Student: What chemical problem does this site on the antibiotic biosynthesis monooxygenase from Desulfuromonadales pose for an 84-residue minibinder?

The target is: MPMLDATIKMTVPPEKRKEVLQTLKAILVLIRREQGCISCNCYVDVENENIIFFNEEWDTSEDLNTHLRSVHFSILIGAMKLLNNEPEIRFNMIASTAGAEAVKAARPREAENLQNY

The starting binder is: MTKEEKELIEDIEAELALLNVMLGFIEQLIERGDIDSVRNYIGEIYKLAATTLKHIKKSGNKEFLKQLEEIKAKLDKLAEKYMN

The predicted pose of the binder on its target:
Amino acid sequence: MPMLDATIKMTVPPEKRKEVLQTLKAILVLIRREQGCISCNCYVDVENENIIFFNEEWDTSEDLNTHLRSVHFSILIGAMKLLNNEPEIRFNMIASTAGAEAVKAARPREAENLQNY
Amino acid sequence: MTKEEKELIEDIEAELALLNVMLGFIEQLIERGDIDSVRNYIGEIYKLAATTLKHIKKSGNKEFLKQLEEIKAKLDKLAEKYMN
């Protein structure tokens, strides 16, 4: 169960988009090998292809802090400095998670589907 | 080839690609006149190169070693010009 989430929102100039995506693609592979990395993914906004989200999930705060001091994160931050817009970085502590069962619990009508009870 | 051997090769390829991209970023920082960032970035890339060398030695792959040496030669020239 992930304890911590790191999200970086980047607005990338169109002329740098290919280079930034290539960099993110390469560093994803390396970050996923780091101790405590649960997941690392990159997403593109469907309404604006120049908005890119980089998302990481970490097992413990210690592993996240080690990552933040790593050369991989230093390179990621350095690349973001070359963008014309300041990236938004956010860290979230995840207290709990729930799966698809939460959808059913929130929809009272579906609780009555009891095989023609 | 084992899963571990495939992952090592994948990591080396990613590391070599990243080193090349970062050399391009250094050129952009030079164009902007941000020499403090150039110096810091050169230092960080040497750290990545050291990790890459460790993985290449574990792989025994001489072609990867040649690629890293070419990258390091470019980095060494940048360091000679911009590091104090």

Tutor: The target's helices expose a hydrophobic strip bordered by charges, with Arg33 at one end and Lys16, Glu19 and Lys81 at the other. A binder has to cover the greasy surface while accommodating those charges. This one uses mainly its first helix, with the second alongside. All the structures and binding effects we discuss are computed rather than measured.

Student: What does p.Asp11Ser/p.Glu15Met, on the binder's first helix, do?

Tutor: It is predicted to weaken binding. Ser11 trades a salt bridge with target Arg33 for a hydrogen bond and leaves target Leu30, which Met15 still touches. Binder Glu7 also loses its bridge to Arg33. Removing acids may be the cost, though neither substitution is isolated. The start remains the working design, our reference until a round improves on it.

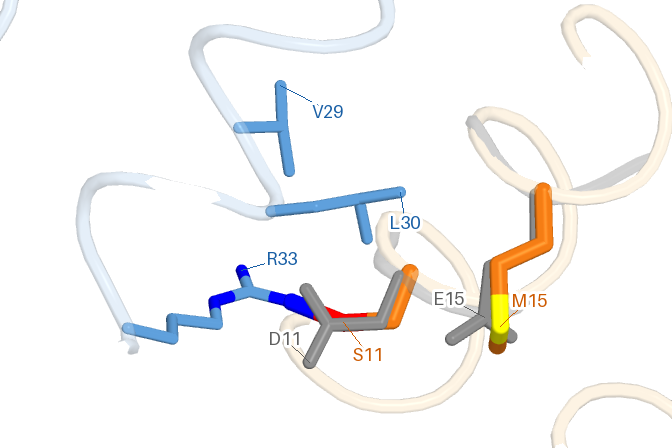
p.Asp11Ser/p.Glu15Met near target Val29, Leu30 and Arg33, with old side chains gray, new ones orange and target residues blue. The close-ups each come from a single predicted structure, whose polar contacts are dashed; a bond that most other predictions lack is treated as absent in the text.

Student: And p.Leu18Glu, midway along that helix?

Tutor: The predicted effect is strongly negative. Leu18 nestles against target Ala26, Ile27 and Ile75, whereas the variant cannot be placed reliably. Burying a carboxylate among nonpolar groups is probably too costly.

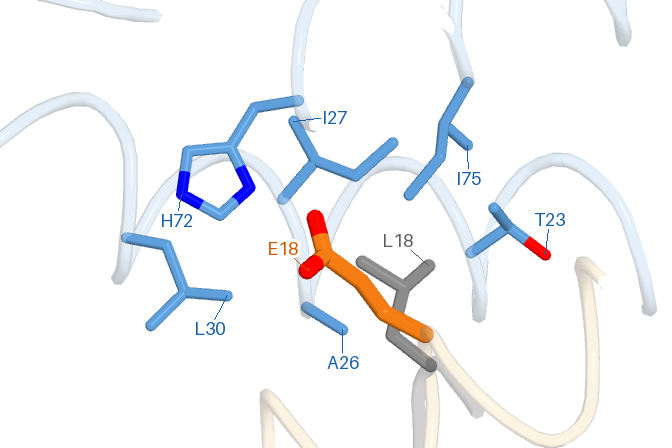
p.Leu18Glu among target Ala26, Ile27 and Ile75.

Student: What about p.Phe25Ala/p.Arg32Asn?

Tutor: This is expected to be a much weaker binder. Phe25 covers target Glu19, Thr23, Ala79 and Leu82, while alanine only grazes Leu82. Asn32 gives up arginine's hydrogen bonds to the backbone of target Lys81 and Leu82. Both shortened side chains may contribute.

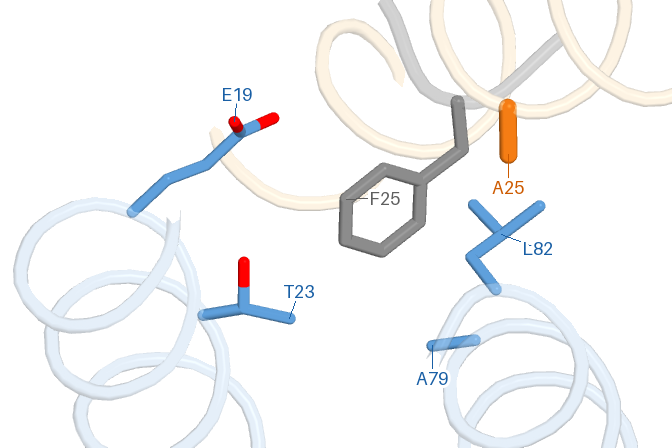
p.Phe25Ala beside target Glu19, Thr23, Ala79 and Leu82.

Student: How does p.Leu18Phe fare?

Tutor: It is predicted to diminish binding sharply. Leucine's fit against target Ala26, Ile27 and Ile75 gives way to an uncertain placement. Phenylalanine is hydrophobic too, so its large, rigid ring presumably has an unsuitable shape.

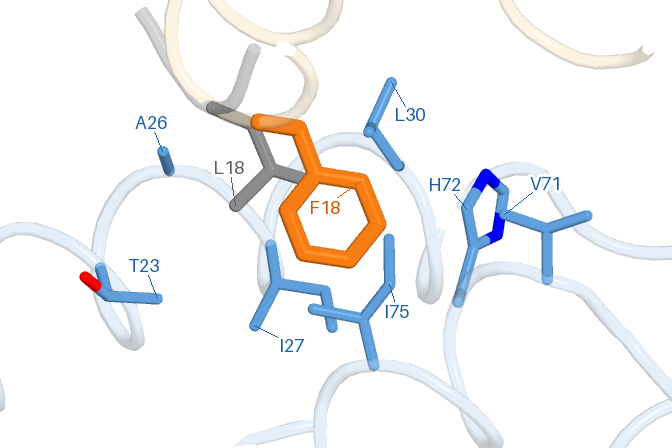
p.Leu18Phe with target Ala26, Ile27, Leu30 and Ile75.

Student: What comes of p.Glu10Phe/p.Phe25Ile?

Tutor: Binding is predicted to weaken greatly. Position 10 exchanges a salt bridge with target Arg33 for contact with target Val29. Ile25 meets target Gly78, Ala79 and Leu82 but misses Glu19 and Thr23. The lost charge pair, the shorter reach or both could be responsible.

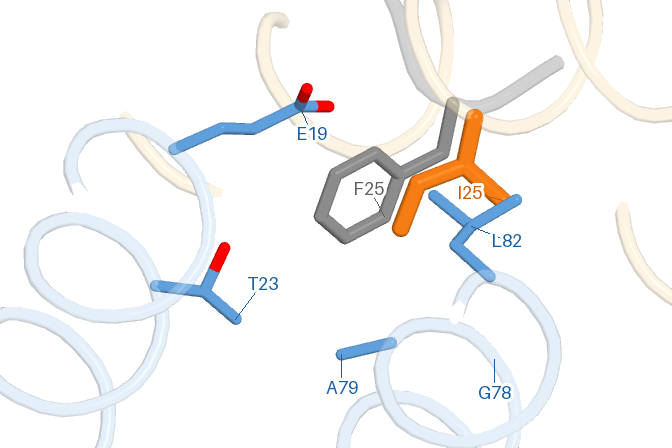
p.Phe25Ile near target Glu19, Thr23, Gly78, Ala79 and Leu82.

Student: And the round with p.Glu15Phe/p.Leu29Met?

Tutor: Its predicted effect is negative. Positions 15 and 29 still rest on target Leu30 and Leu82, respectively, so neither gains a partner. Binder Glu7 loses its salt bridge with target Arg33, but the contacts explain little beyond that.

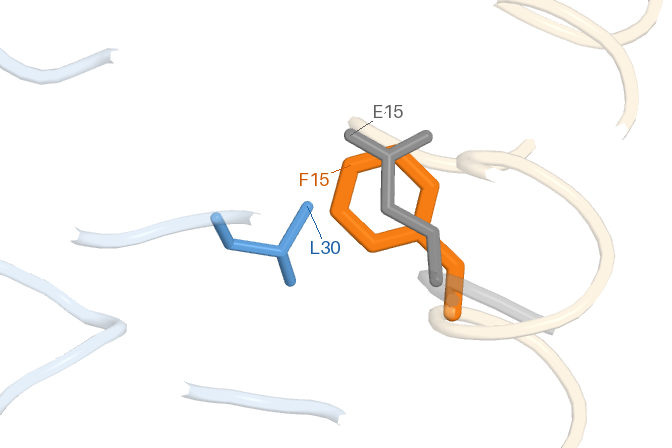
p.Glu15Phe beside target Leu30.

Student: What does p.Glu15Lys do alone?

Tutor: It is predicted to weaken binding severely. Lysine still touches target Leu30, but binder Glu7 and Asp11 stop packing against target Arg33, and Glu7 loses its salt bridge. This region seems to prefer an acidic partner, which would fit the milder losses in rounds with a neutral residue at 15.

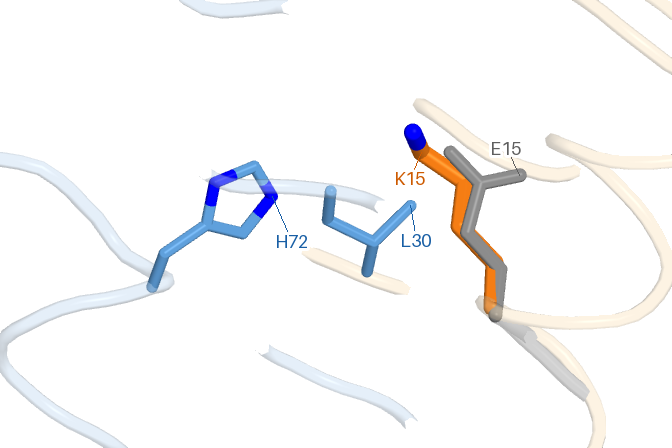
p.Glu15Lys near target Leu30 and His72.

Student: How about p.Leu18His?

Tutor: A far weaker binder is expected, with no dependable arrangement on the target. A polar ring is probably a poor replacement for leucine against target Ala26, Ile27 and Ile75.

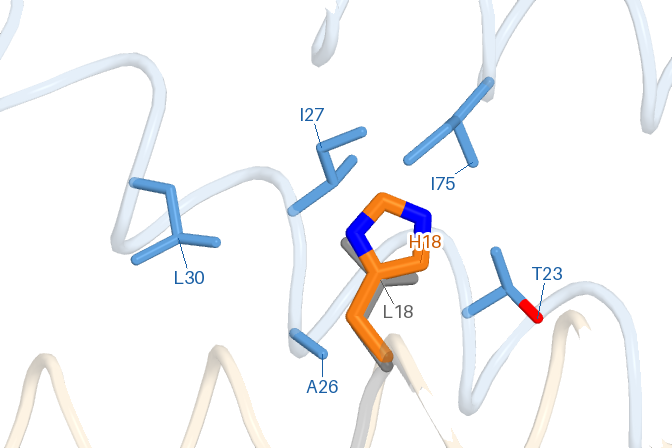
p.Leu18His laid onto the earlier design's pose, with target Ala26, Ile27 and Ile75.

Student: What about p.Asn40Phe, on the second helix?

Tutor: It is predicted to boost binding. Asn40 has no consistent partner, whereas Phe40 lies against target Ser74. Covering more surface plausibly outweighs the loss of binder Glu7's bridge to target Arg33 and binder Leu29's contact with target Leu82. Phe40 joins the working design.

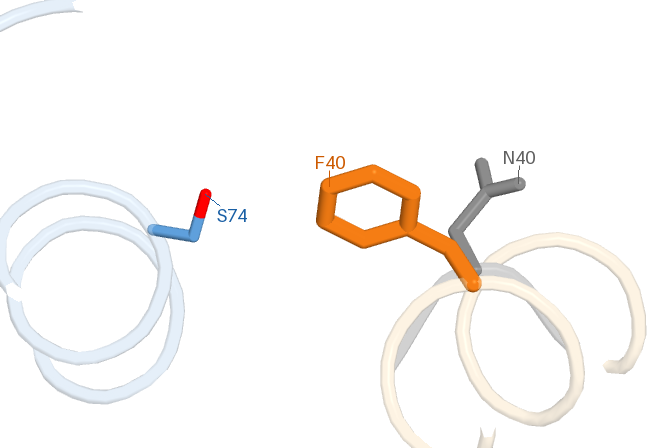
p.Asn40Phe beside target Ser74.

Student: What follows from p.Asp11Ala/p.Ser37Ala?

Tutor: Predicted binding is about unchanged, so neither is kept. Ala11 touches target Arg33 without aspartate's salt bridge, and binder Glu10 loses its bridge there too. On the second helix, Ala37 gives up a hydrogen bond to target Lys81. Such peripheral polar contacts may be worth little because water competes for them.

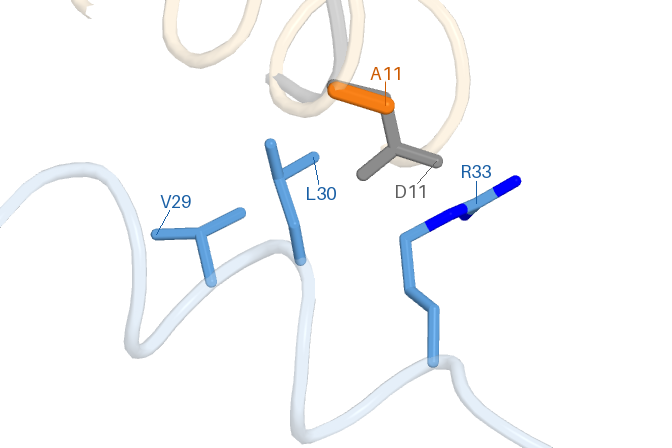
p.Asp11Ala near target Val29, Leu30 and Arg33.

Student: And p.Leu18Gln/p.Asp34Leu, which also alters the connecting loop?

Tutor: The predicted effect is heavily negative, and the binder sits differently. Gln18 leaves leucine's pocket for target Val71. Position 34 loses its salt bridge with target Lys81 and meets target Glu19 and Gln22. The earlier rounds make position 18 the likelier cause, though this pair cannot prove it.

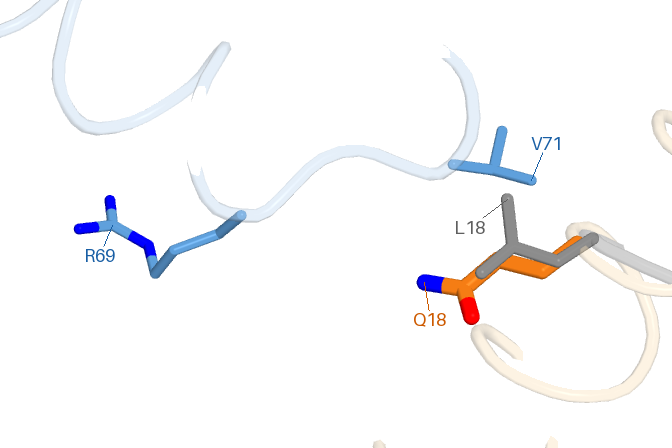
p.Leu18Gln, with the old binder laid onto the new pose, near target Arg69 and Val71.

Student: What does p.Glu7Thr/p.Arg32Phe do at the first helix's two ends?

Tutor: It is predicted to diminish binding. Thr7 scarcely reaches target Arg33, where glutamate rests. Phe32 keeps contact with target Leu82 but cannot donate arginine's hydrogen bonds to the target backbone. Either loss might matter.

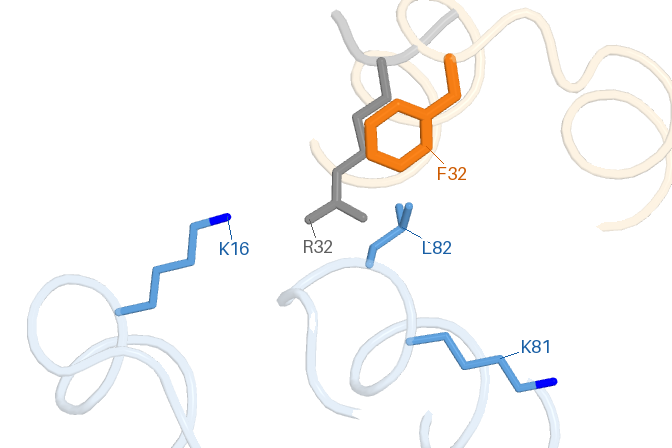
p.Arg32Phe with target Lys16, Lys81 and Leu82.

Student: And p.Val21Leu, in the middle of that helix?

Tutor: This is expected to be a stronger binder. Valine touches target Thr23, and the longer leucine reaches target Gln22 as well. Binder Gln28 gains a hydrogen bond to target Lys16, while binder Ser37 loses its bond to target Lys81. Leucine's reach and greater helix propensity may both help, and it enters the working design.

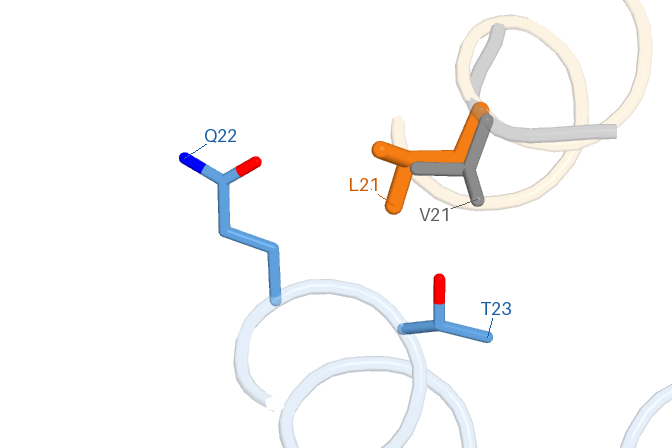
p.Val21Leu beside target Gln22 and Thr23.

Student: How does p.Gln28Val/p.Leu48Pro turn out?

Tutor: Binding is predicted to diminish drastically, and no trustworthy complex emerges. Valine cannot reproduce Gln28's hydrogen bonds to target Lys16 and Glu19. Leu48 only brushes target Val71, His72 and Ile75, but proline there could disrupt the second helix. The two effects cannot be separated.

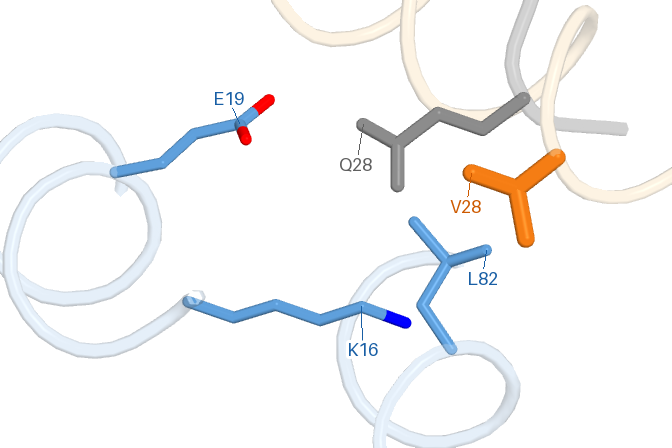
p.Gln28Val near target Lys16, Glu19 and Leu82.

Student: What about p.Arg32Lys?

Tutor: The predicted effect is neutral, and arginine stays. Lysine merely skims target Lys81, losing the backbone hydrogen bonds and the packing against target Leu82. Those contacts apparently add little, perhaps because arginine also sits near the like charge of target Lys16.

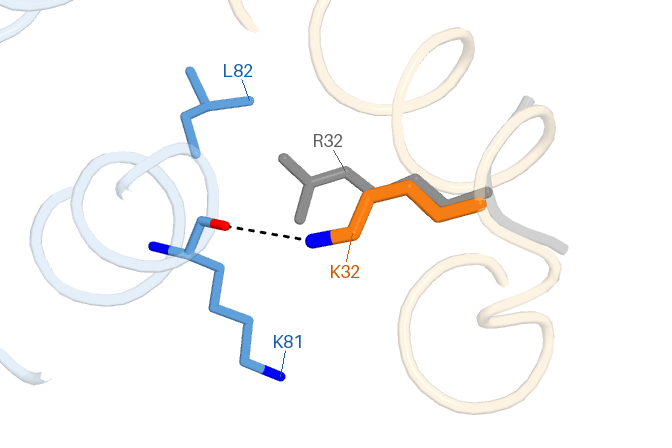
p.Arg32Lys beside target Lys81 and Leu82.

Student: And p.Met22Tyr/p.Phe25Ser?

Tutor: That pair is predicted to weaken binding greatly. Tyr22 retains methionine's contact with target Ile75, but Ser25 loses the ring's packing against target Gly78 and Leu82. Binder Arg32 and Tyr41 lose contacts too. Every replacement of Phe25 so far accompanies a large drop, suggesting that the ring matters, although none comes alone.

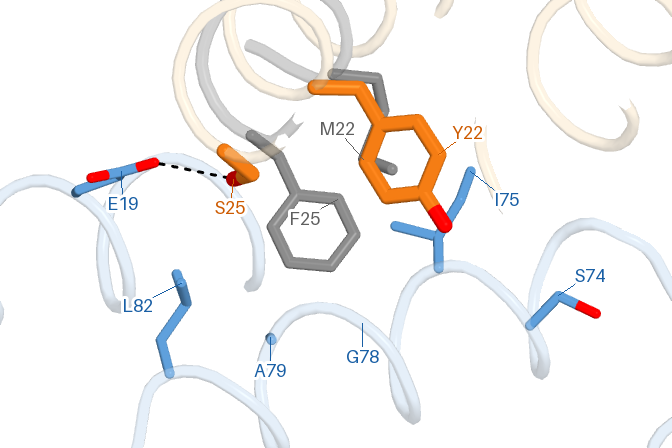
p.Met22Tyr/p.Phe25Ser with target Glu19, Ile75, Gly78 and Leu82.

Student: What happens with p.Leu21Gly/p.Tyr41Phe?

Tutor: Binding is expected to stay much the same. Gly21 loses leucine's packing against target Gln22 and Thr23. On the second helix, Phe41 lacks tyrosine's hydrogen bonds to the target backbone but lies against target Ile77, Gly78 and Lys81. New contacts from binder Glu7, Leu18 and Phe25 may compensate. Neither substitution is carried forward.

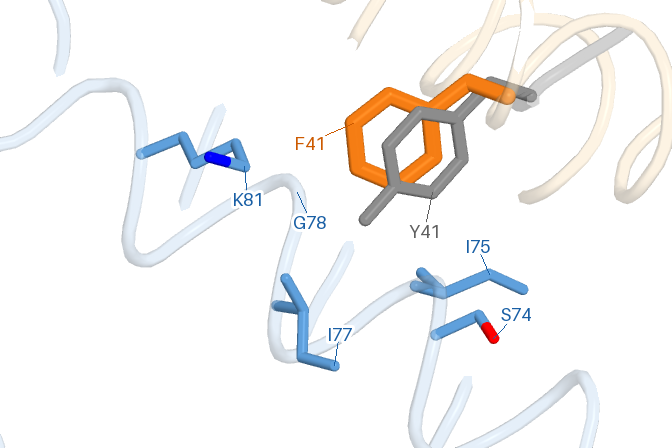
p.Tyr41Phe near target Ser74, Ile77, Gly78 and Lys81.

Student: And p.Tyr41Asp?

Tutor: Predicted binding hardly moves, so tyrosine remains. Aspartate loses the hydrogen bonds and packing at target Ser74 and Gly78. Meanwhile binder Glu7 bridges to target Arg33 and binder Ser37 bonds to target Lys81. Position 41 appears tolerant.

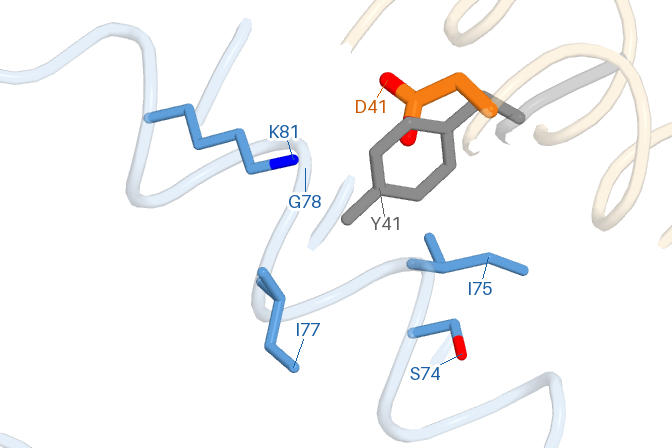
p.Tyr41Asp with target Ser74, Gly78 and Lys81.

Student: What does p.Ala17Ile/p.Leu29Phe do on the first helix?

Tutor: It is predicted to strengthen binding. Neither old residue has a lasting contact in the working design, whereas Ile17 reaches target Ala26 and Phe29 lies on target Lys81 and Leu82. Binder Asp34 and Ser37 also engage Lys81, and binder Glu7 bridges to target Arg33, although Phe40 leaves target Ser74. Wider hydrophobic coverage is a plausible reason, with neither substitution isolated. Both are kept.

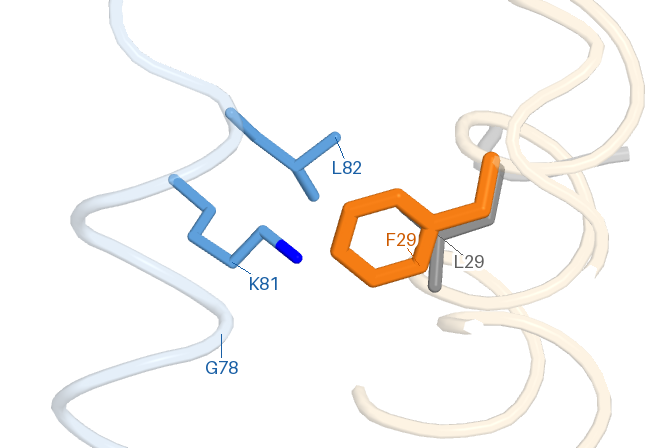
p.Leu29Phe beside target Gly78, Lys81 and Leu82.

Student: Which design comes out best overall?

Tutor: The one carrying p.Ala17Ile/p.Val21Leu/p.Leu29Phe/p.Asn40Phe. It is expected to be a much stronger binder than the start, and its interface is modelled with confidence.

Its sequence is: MTKEEKELIEDIEAELILLNLMLGFIEQFIERGDIDSVRFYIGEIYKLAATTLKHIKKSGNKEFLKQLEEIKAKLDKLAEKYMN

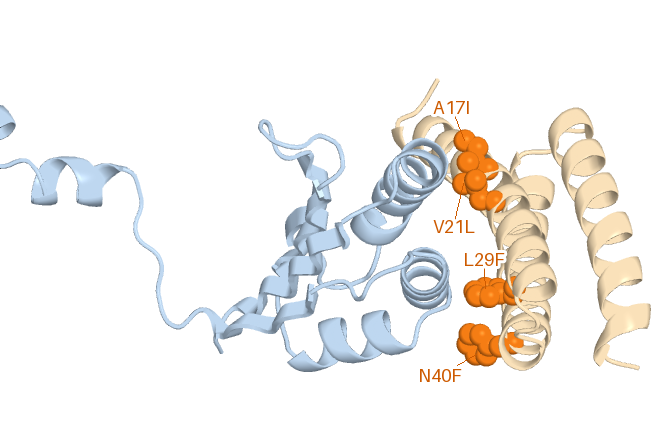
The final complex, with the target pale blue, the binder pale orange and side chains that differ from the start as orange spheres.

Student: So what does this target want from a binder?

Tutor: The predictions favor a hydrophobic center built on binder Leu18, against target Ala26, Ile27 and Ile75, and probably on Phe25, against target Ala79 and Leu82. Around it they favor larger nonpolar side chains on the binder: Leu21, Ile17 together with Phe29, and Phe40, whose final contacts do not explain its benefit. They also favor an acidic surface facing target Leu30 and Arg33, especially binder Glu15. Binder position 41 is permissive, and 32 accepts lysine. They disfavor charged, polar or aromatic residues at 18 and lysine at 15. On the less direct evidence of paired substitutions, they also disfavor shrinking Phe25, and removing Gln28's hydrogen bonds while putting proline into the second helix.